How can a nanobody grip a patch of protein that mixes charged, polar and aromatic side chains? The target, an ArsR family DNA-binding transcriptional regulator from Actinomycetes, presents such a patch across its strands, a helix and nearby loops. Covering nonpolar surface is generally favorable, but polar groups that lose their water need new partners.

Target sequence, possibly a single domain: MSVDAVLGALADPTRRELLDVLAELGQASATTLGARLPVTRQAVMKHLLVLEQAGLVSSWRAGRQVLYQVESGPLEGASRYLSGLASSWDRRLAMLKRVAEQ

Starting nanobody: QVQLVESGGGLVQAGGSLKVSCAASGRTFSTYDMAWFRQAPGKEREFVSGINRNGRTYYADSVKGRFTISRDNTKNTVSLQMDSLKPEDTAVYYCAAVSSARVMGSGPDNYAYWGQGTQVTVSS

Structure prediction before any mutation:
Amino acid sequence: MSVDAVLGALADPTRRELLDVLAELGQASATTLGARLPVTRQAVMKHLLVLEQAGLVSSWRAGRQVLYQVESGPLEGASRYLSGLASSWDRRLAMLKRVAEQ
Amino acid sequence: QVQLVESGGGLVQAGGSLKVSCAASGRTFSTYDMAWFRQAPGKEREFVSGINRNGRTYYADSVKGRFTISRDNTKNTVSLQMDSLKPEDTAVYYCAAVSSARVMGSGPDNYAYWGQGTQVTVSS
């Protein structure tokens, strides 16, 4: 999964709250998530689709029910990307500071 | 489009161990959710274990703690290590796959691609 898809999926506060609730429950249906969030069931389904396309959730069909769970791997990948970016900036700023203090 | 070939079946005594493997053809193996089903004579095909494309595993209650599923995306294989085998585990074991268009689960109808099966026989 691309870092862009992960970051785009995380840019919405409702999707972040959905992930937090899902992680707390371990596994849940869209109906259960709809009962815990201040949005419509249709909105929950749309958010789950975006999260699943970004690889941040996966789904499992248990009989007639689809259950969702969080996936930490793409999140860990995005975290490593952001950490690397911050380190790169720090090195560049440190070099610029050294030159400017001459 | 994936083709699946199982191997590693055989005869083993109760309490013994056996590993079955499924080789998948195709460059997109890493995008498939994979599962093992089994079918004993006169019975319906039943879910045994699954592993999704992210490595999350699922087990039928009857095999939890005894069976371990794993996948190797570099070798395009999924494997099922079967320990503490019982005569009730005797069946043809099938490898199955589904891509992102469907949701994997315990129902055989959820899976688009199937292998030919490998026989596992557990003697008492």
């Amino acid at each position: 999964m691309s870092v862009d898809a992960v970051l785009g999926a995380l840019a919405d506060p409702t999707r972040r709250e959905l992930l937090d609730v899902l992680a707390e429950l371990g596994q849940a249906s869209a109906t259960t998530l709809g009962a815990r969030l201040p949005v419509t069931r249709q909105a929950v389904m749309k958010h789950l689709l975006v999260l699943e396309q970004a690889g941040l959730v996966s789904s499992w069909r248990a009989g007639r029910q689809v259950l969702y769970q969080v996936e930490s791997g793409p999140l860990e990948g995005a975290s490593r990307y952001l950490s690397g970016l911050a380190s790169s900036w720090d090195r560049r700023l440190a070099m610029l500071k050294r030159v400017a203090e001459q | 489009q994936v083709q699946l070939v199982e191997s590693g079946g055989g005869l083993v005594q109760a309490g013994g161990s056996l590993k079955v493997s499924c080789a998948a053809s195709g460059r997109t193996f890493s995008t498939y959710d994979m599962a093992w089903f089994r079918q004993a004579p006169g019975k319906e095909r039943e879910f045994v274990s699954g592993i999704n494309r992210n490595g999350r595993t699922y087990y039928a209650d009857s095999v939890k703690g005894r069976f371990t599923i794993s996948r190797d995306n570099t070798k395009n294989t999924v494997s099922l290590q079967m320990d503490s085998l019982k005569p009730e585990d005797t069946a043809v074991y099938y490898c199955a796959a589904v891509s992102s268009a469907r949701v994997m689960g315990s129902g055989p109808d959820n899976y688009a691609y199937w292998g030919q099966g490998t026989q596992v026989t557990v003697s008492s």

Every complex here is predicted, and every effect on binding is judged by computation rather than measured. Numbering runs sequentially along each chain, not by an antibody scheme. All mutations are in the nanobody, and each mutant is compared with the parent sequence, the best design so far.

At the start, the nanobody's framework F47, CDR2 Y58 and CDR3 V103 and M104 gather around target W60. Its N52, N54 and R56, all in CDR2, meet target E71.

## Mutant 1

Q: What do N54Y in CDR2 and M104W in CDR3 do together?

A: They are predicted to impair binding severely. N54 lies against target E71, while M104 rests on target W60 and makes a backbone-to-backbone hydrogen bond with target R61. The mutant cannot be placed reliably. Either larger side chain may crowd the interface, but the pair cannot be separated.

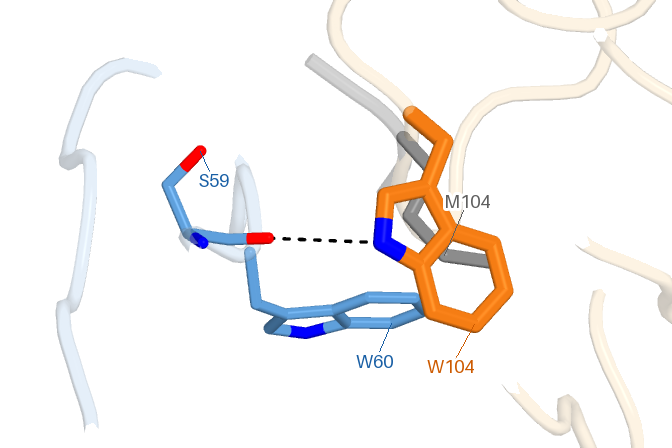
M104W beside target S59 and W60, with the old side chain gray, the new one orange and target residues blue. Each close-up shows one of several predicted models, with close polar atoms joined by dashes; the text follows the consensus of the predictions, so the two can differ.

## Mutant 2

Q: How does Y58F fare with G105Y in CDR3?

A: This mutant is far less likely to bind, by the model. Y58 lies on target W60 and hydrogen-bonds to target Q69; G105 only grazes target W60 and R61. No dependable complex emerges. Phenylalanine keeps the ring, so the added bulk at 105 is as much a suspect as the missing hydroxyl.

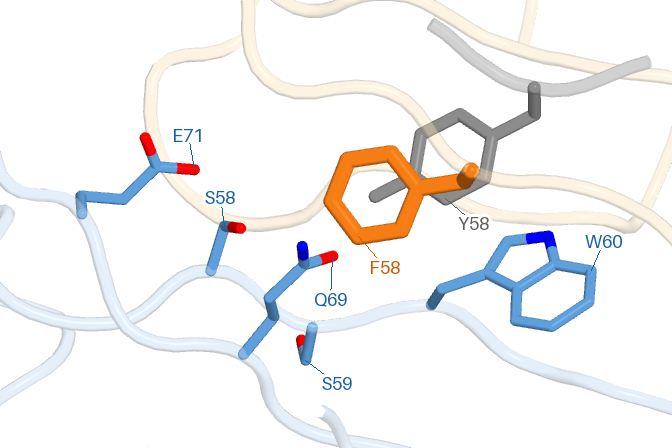
Y58F among target S58, W60, Q69 and E71.

## Mutant 3

Q: What about Y58M alone?

A: The predicted effect is strongly negative, and the binding geometry becomes uncertain. Methionine is hydrophobic but has neither a flat face for target W60 nor a hydroxyl for target Q69. This lone mutation suggests that hydrophobicity is not enough at 58.

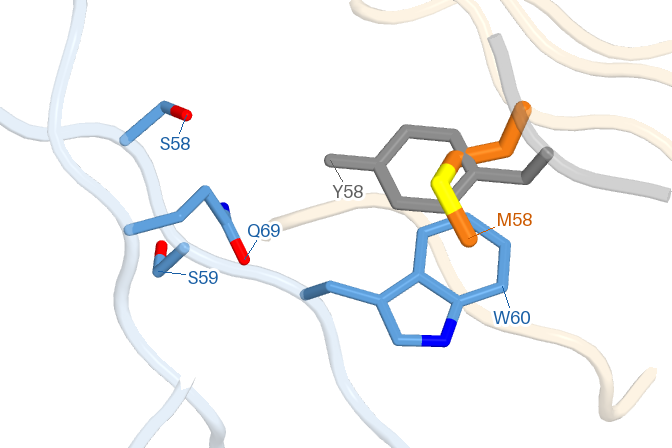
Y58M with target S58, W60 and Q69.

## Mutant 4

Q: What follows from Y58L and G105R?

A: The mutant is predicted to bind far worse, with no trustworthy placement. Leucine removes the ring beside target W60, and arginine brings bulk and positive charge near target R61. Either could be responsible.

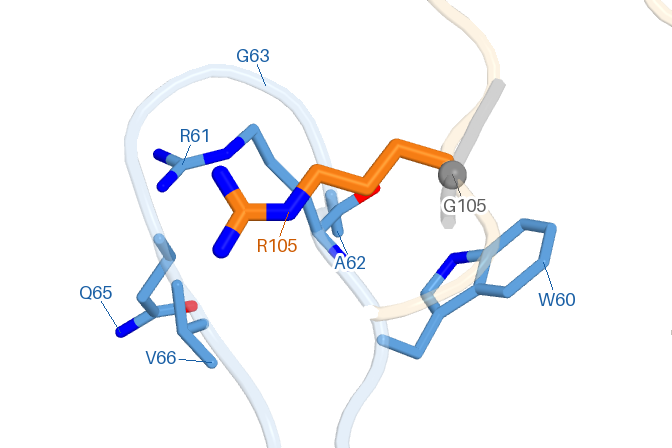
G105R near target W60, R61 and V66, with the mutant overlaid on the parent's pose.

## Mutant 5

Q: How does the model treat R56Q with G105D?

A: It predicts much worse binding. R56 forms a salt bridge with target E71, lies along target Q69 and hydrogen-bonds to the backbone of target V70. Neutral glutamine cannot keep the salt bridge, and aspartate may restrict a loop that glycine leaves flexible. With no settled complex, both explanations stay open.

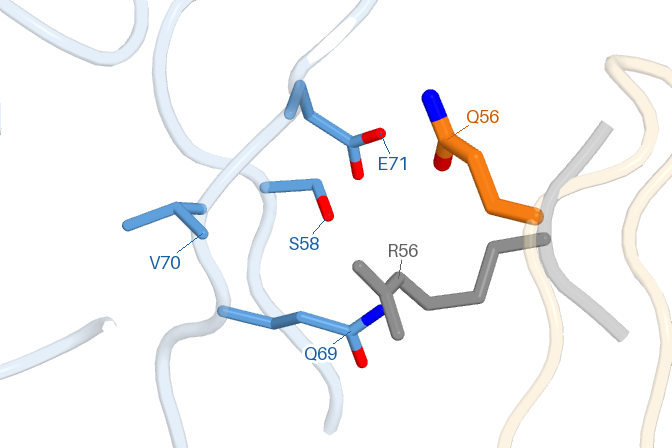
R56Q next to target Q69, V70 and E71.

## Mutant 6

Q: What does N54H do by itself?

A: It is predicted to improve binding. Histidine keeps asparagine's contact with target E71 and also reaches target G55. Its ring probably covers more of this loop surface, where the glycine has no side chain in the way. N54H enters the parent sequence.

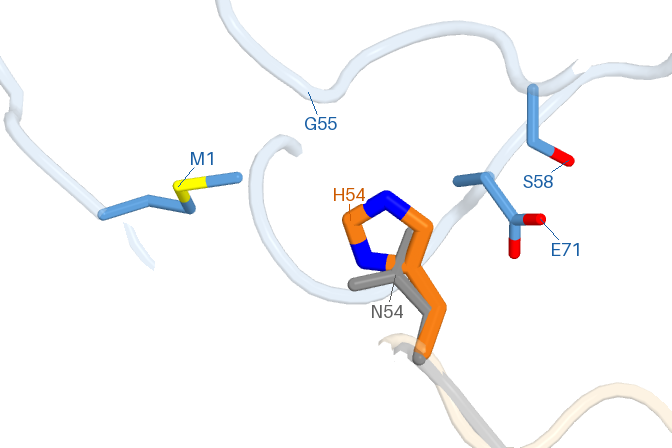
N54H among target M1, G55, S58 and E71.

## Mutant 7

Q: What happens with R56K and, in CDR3, N110D?

A: The predicted effect is positive, and both are carried forward. K56 keeps the salt bridge to target E71, exchanging arginine's contacts with target Q69 and V70 for one with target S58. N110 hardly reaches target R61, whereas D110 forms a salt bridge with it. Matched charges plausibly help, though neither mutation is tested alone.

Elsewhere, H54 gains a hydrogen bond to the backbone of target E52, and Y58 loses its bond to target Q69, which therefore seems dispensable.

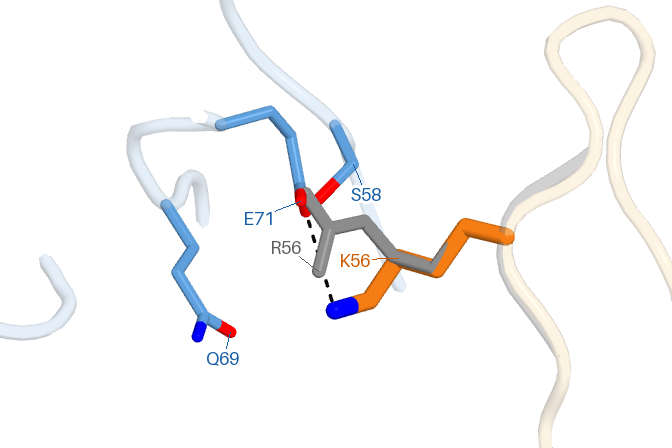
R56K near target S58, Q69 and E71, with the old nanobody overlaid on the new pose.

## Mutant 8

Q: Where do K56T and Y58L lead?

A: They lead to much worse predicted binding and no convincing complex. Threonine is too short and lacks the charge to replace lysine at target E71, while leucine offers target W60 no aromatic face. Either loss might suffice.

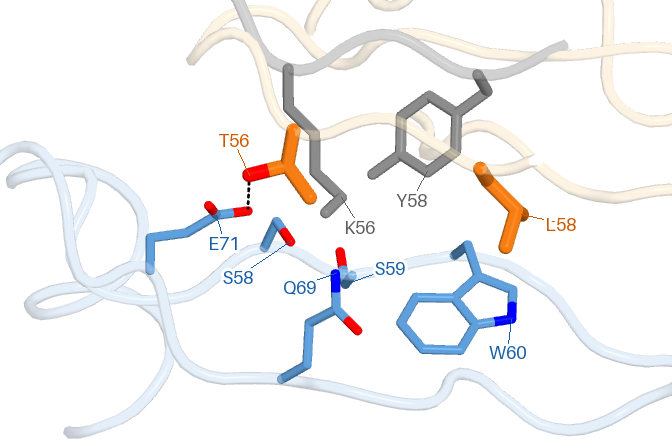
K56T and Y58L with target S58, W60, Q69 and E71.

## Mutant 9

Q: What is the effect of V103L and M104Y in CDR3?

A: Binding becomes far less likely, by the model. V103 nestles among target S59, W60, R61 and V66, and M104 holds its backbone against the same strand. Larger side chains may push the loop away, although the mutant's position is too uncertain to confirm it.

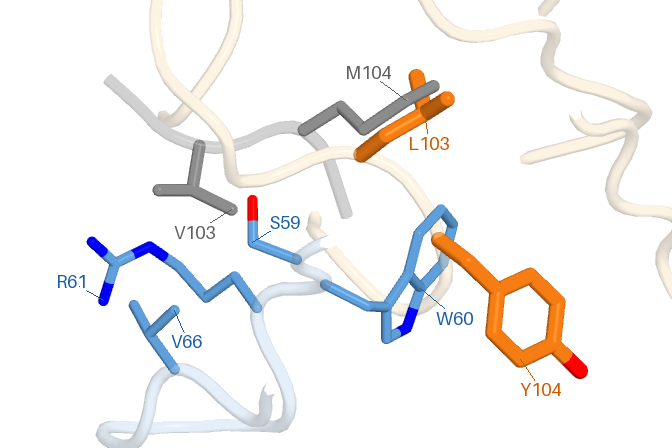
V103L and M104Y by target S59, W60, R61 and V66, with the mutant overlaid on the parent's pose.

## Mutant 10

Q: How do S106P and D110F, both in CDR3, compare with the parent sequence?

A: The mutant is predicted to bind worse. P106 settles against target W60, which serine only brushes, and F110 lies against target R61 where aspartate makes a salt bridge. The new packing may not repay the lost charge pair, or proline may strain the loop.

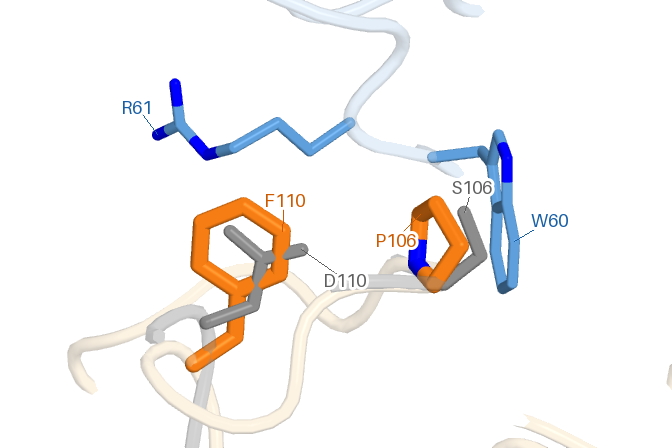
S106P and D110F beside target W60 and R61.

## Mutant 11

Q: What comes of H54R with M104Q?

A: The predicted effect is large and negative. R54 keeps histidine's contact with target M1 and its hydrogen bond to the backbone of target E52, but loses target G55. Q104 keeps methionine's contacts with target W60 and R61. So small a change in contacts hardly explains the drop, though glutamine's polar tip may suit W60 poorly.

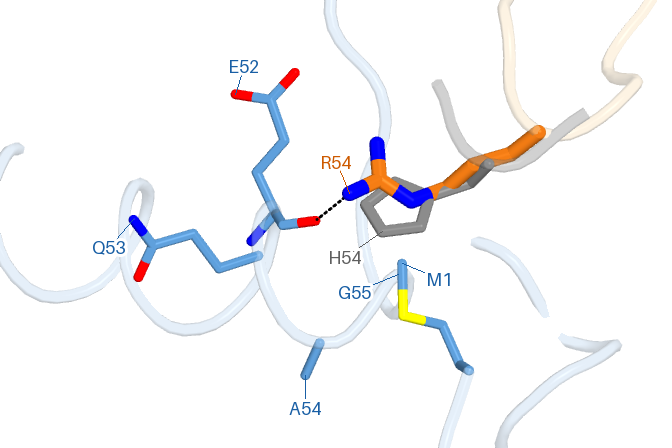
H54R near target M1, E52, Q53 and G55.

## Mutant 12

Q: And H54Y with K56N?

A: This pair is predicted to impair binding sharply. Y54 still touches target G55 and bonds to the backbone of target E52, now also leaning on E52 but leaving target M1. N56 reaches target E71 with a hydrogen bond in place of a salt bridge. The lost charge is a plausible cause, but tyrosine may contribute.

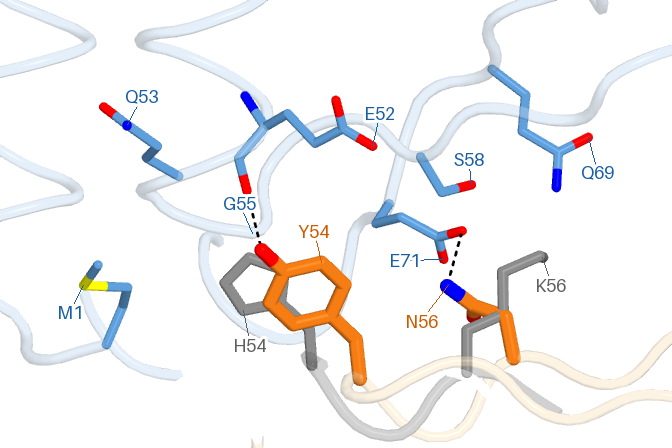
H54Y and K56N with target M1, E52, G55 and E71.

## Mutant 13

Q: What results from Y58R and G105F?

A: Predicted binding is far worse, and the model finds no reliable arrangement. Arginine replaces the ring on target W60 with a flexible, charged chain. Phenylalanine may also need room that the loop lacks at 105.

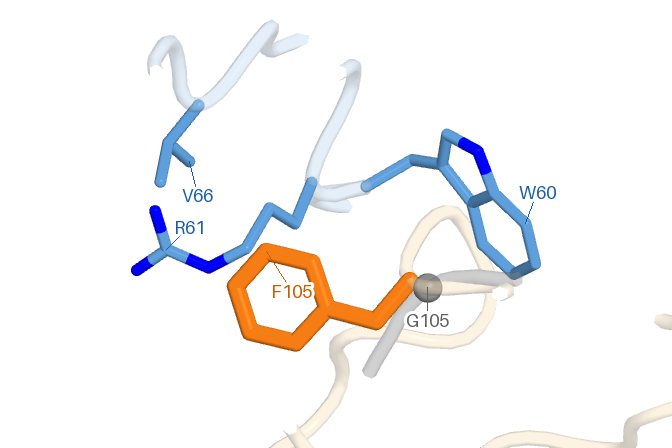
G105F near target W60, R61 and V66, with the mutant overlaid on the parent's pose.

## Mutant 14

Q: How do Y58E and G105N perform?

A: The mutant is much less likely to bind, by the model, and its orientation is unresolved. Glutamate would be costly to bury against target W60. Asparagine, though modest in size, may deny the loop a conformation open to glycine.

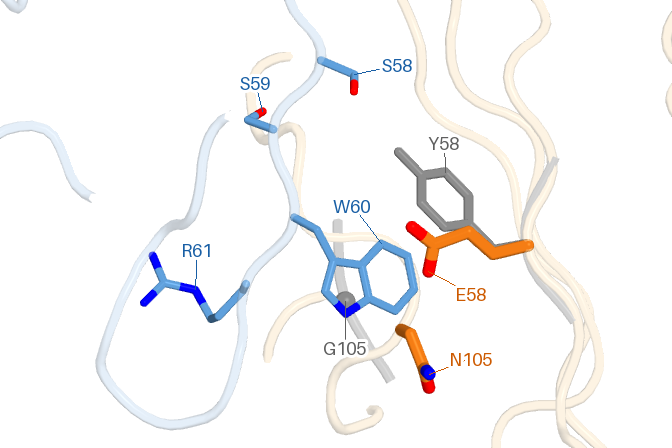
Y58E and G105N by target S58, S59, W60 and R61, with the mutant overlaid on the parent's pose.

## Mutant 15

Q: What is predicted for Y58I with D110A?

A: A strongly negative effect is predicted, with no credible complex. Branched isoleucine is a poor stand-in for a ring against target W60, and alanine cannot form a salt bridge with target R61. Their shares of the loss are unknown.

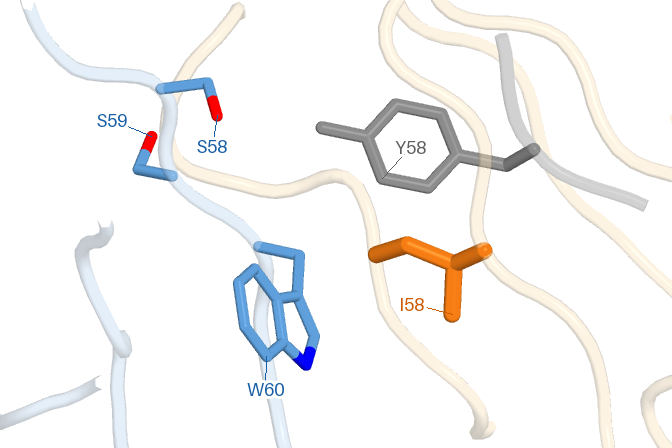
Y58I beside target S58, S59 and W60.

## Mutant 16

Q: What do D33N in CDR1 and Y58W do?

A: They are predicted to improve binding, and both join the parent sequence. W58 keeps tyrosine's contact with target W60 and extends to target S58, which K56 no longer touches. The broader ring probably covers the strand better. Position 33 has no consistent target contact before or after, but an indirect contribution cannot be excluded.

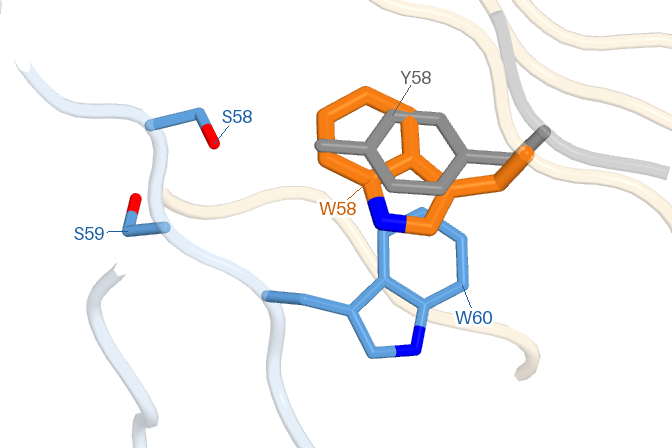
Y58W with target S58, S59 and W60.

## Mutant 17

Q: How does W58D fare with V103P?

A: The mutant is predicted to bind far worse and has no well-defined placement. Aspartate substitutes a small charged group for the ring covering target S58 and W60. Proline may distort the backbone next to M104's hydrogen bond with target R61.

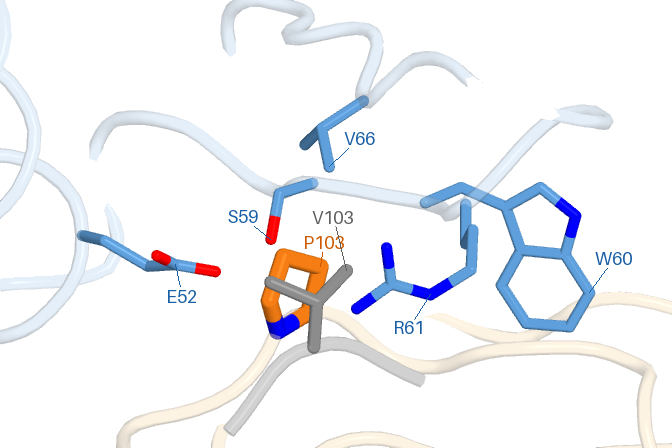
V103P near target S59, W60, R61 and V66, with the mutant overlaid on the parent's pose.

## Mutant 18

Q: What happens with R53F and H54F in CDR2?

A: Binding becomes more likely, by the model, and both are kept. R53 has no lasting contact, whereas F53 lies against target M1, E52 and Q53. F54 gives up histidine's hydrogen bonds to the backbone of target E52 and Q53, keeps target G55 and adds target M1, S58 and E71. Wider nonpolar coverage seems to outweigh those bonds, although neither ring can be credited alone.

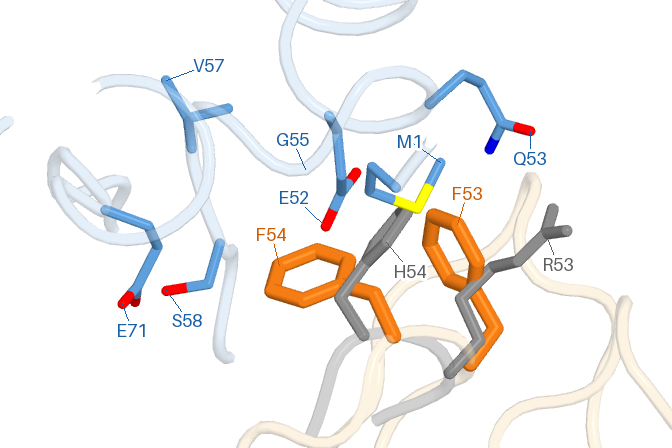
R53F and H54F among target M1, E52, Q53, G55, S58 and E71.

## What this target wants

Mutant 18 is the best design overall, carrying D33N, R53F, N54F, R56K, Y58W and N110D. Its interface is confidently modelled, and it is predicted to bind far better than the starting nanobody.

Final sequence: QVQLVESGGGLVQAGGSLKVSCAASGRTFSTYNMAWFRQAPGKEREFVSGINFFGKTWYADSVKGRFTISRDNTKNTVSLQMDSLKPEDTAVYYCAAVSSARVMGSGPDDYAYWGQGTQVTVSS

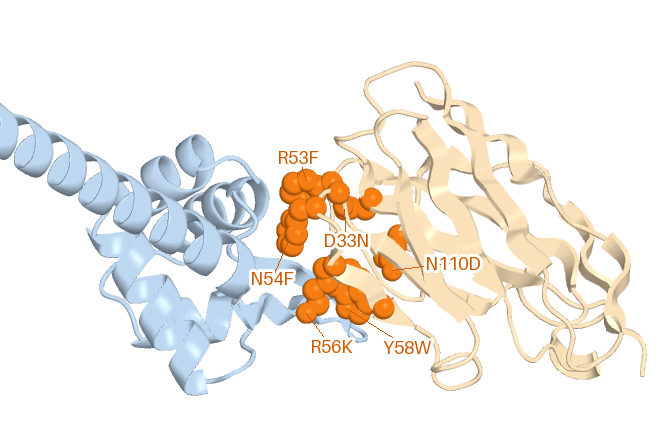
The final complex, with the target pale blue, the nanobody pale orange and side chains that differ from the start as orange spheres.

The predictions favor a hydrophobic cluster around target W60, built from the nanobody's F47, V103, M104 and a large aromatic residue at 58. They also favor phenylalanines at nanobody positions 53 and 54, covering target M1, the helical E52 and Q53, and G55.

Polar contacts complete the interface. Position 56 is best kept positive for target E71, and 110 negative for target R61. The nanobody's M104 pairs its backbone with target R61, and its S100 hydrogen-bonds to target Q53.

The predictions argue against nonaromatic residues at 58 and against neutralizing 56 or 110. Every mutant that replaces V103, M104 or G105 is also predicted to bind far worse. Apart from Y58M, these warnings come from paired mutations, so they mark risks without proving any one substitution at fault.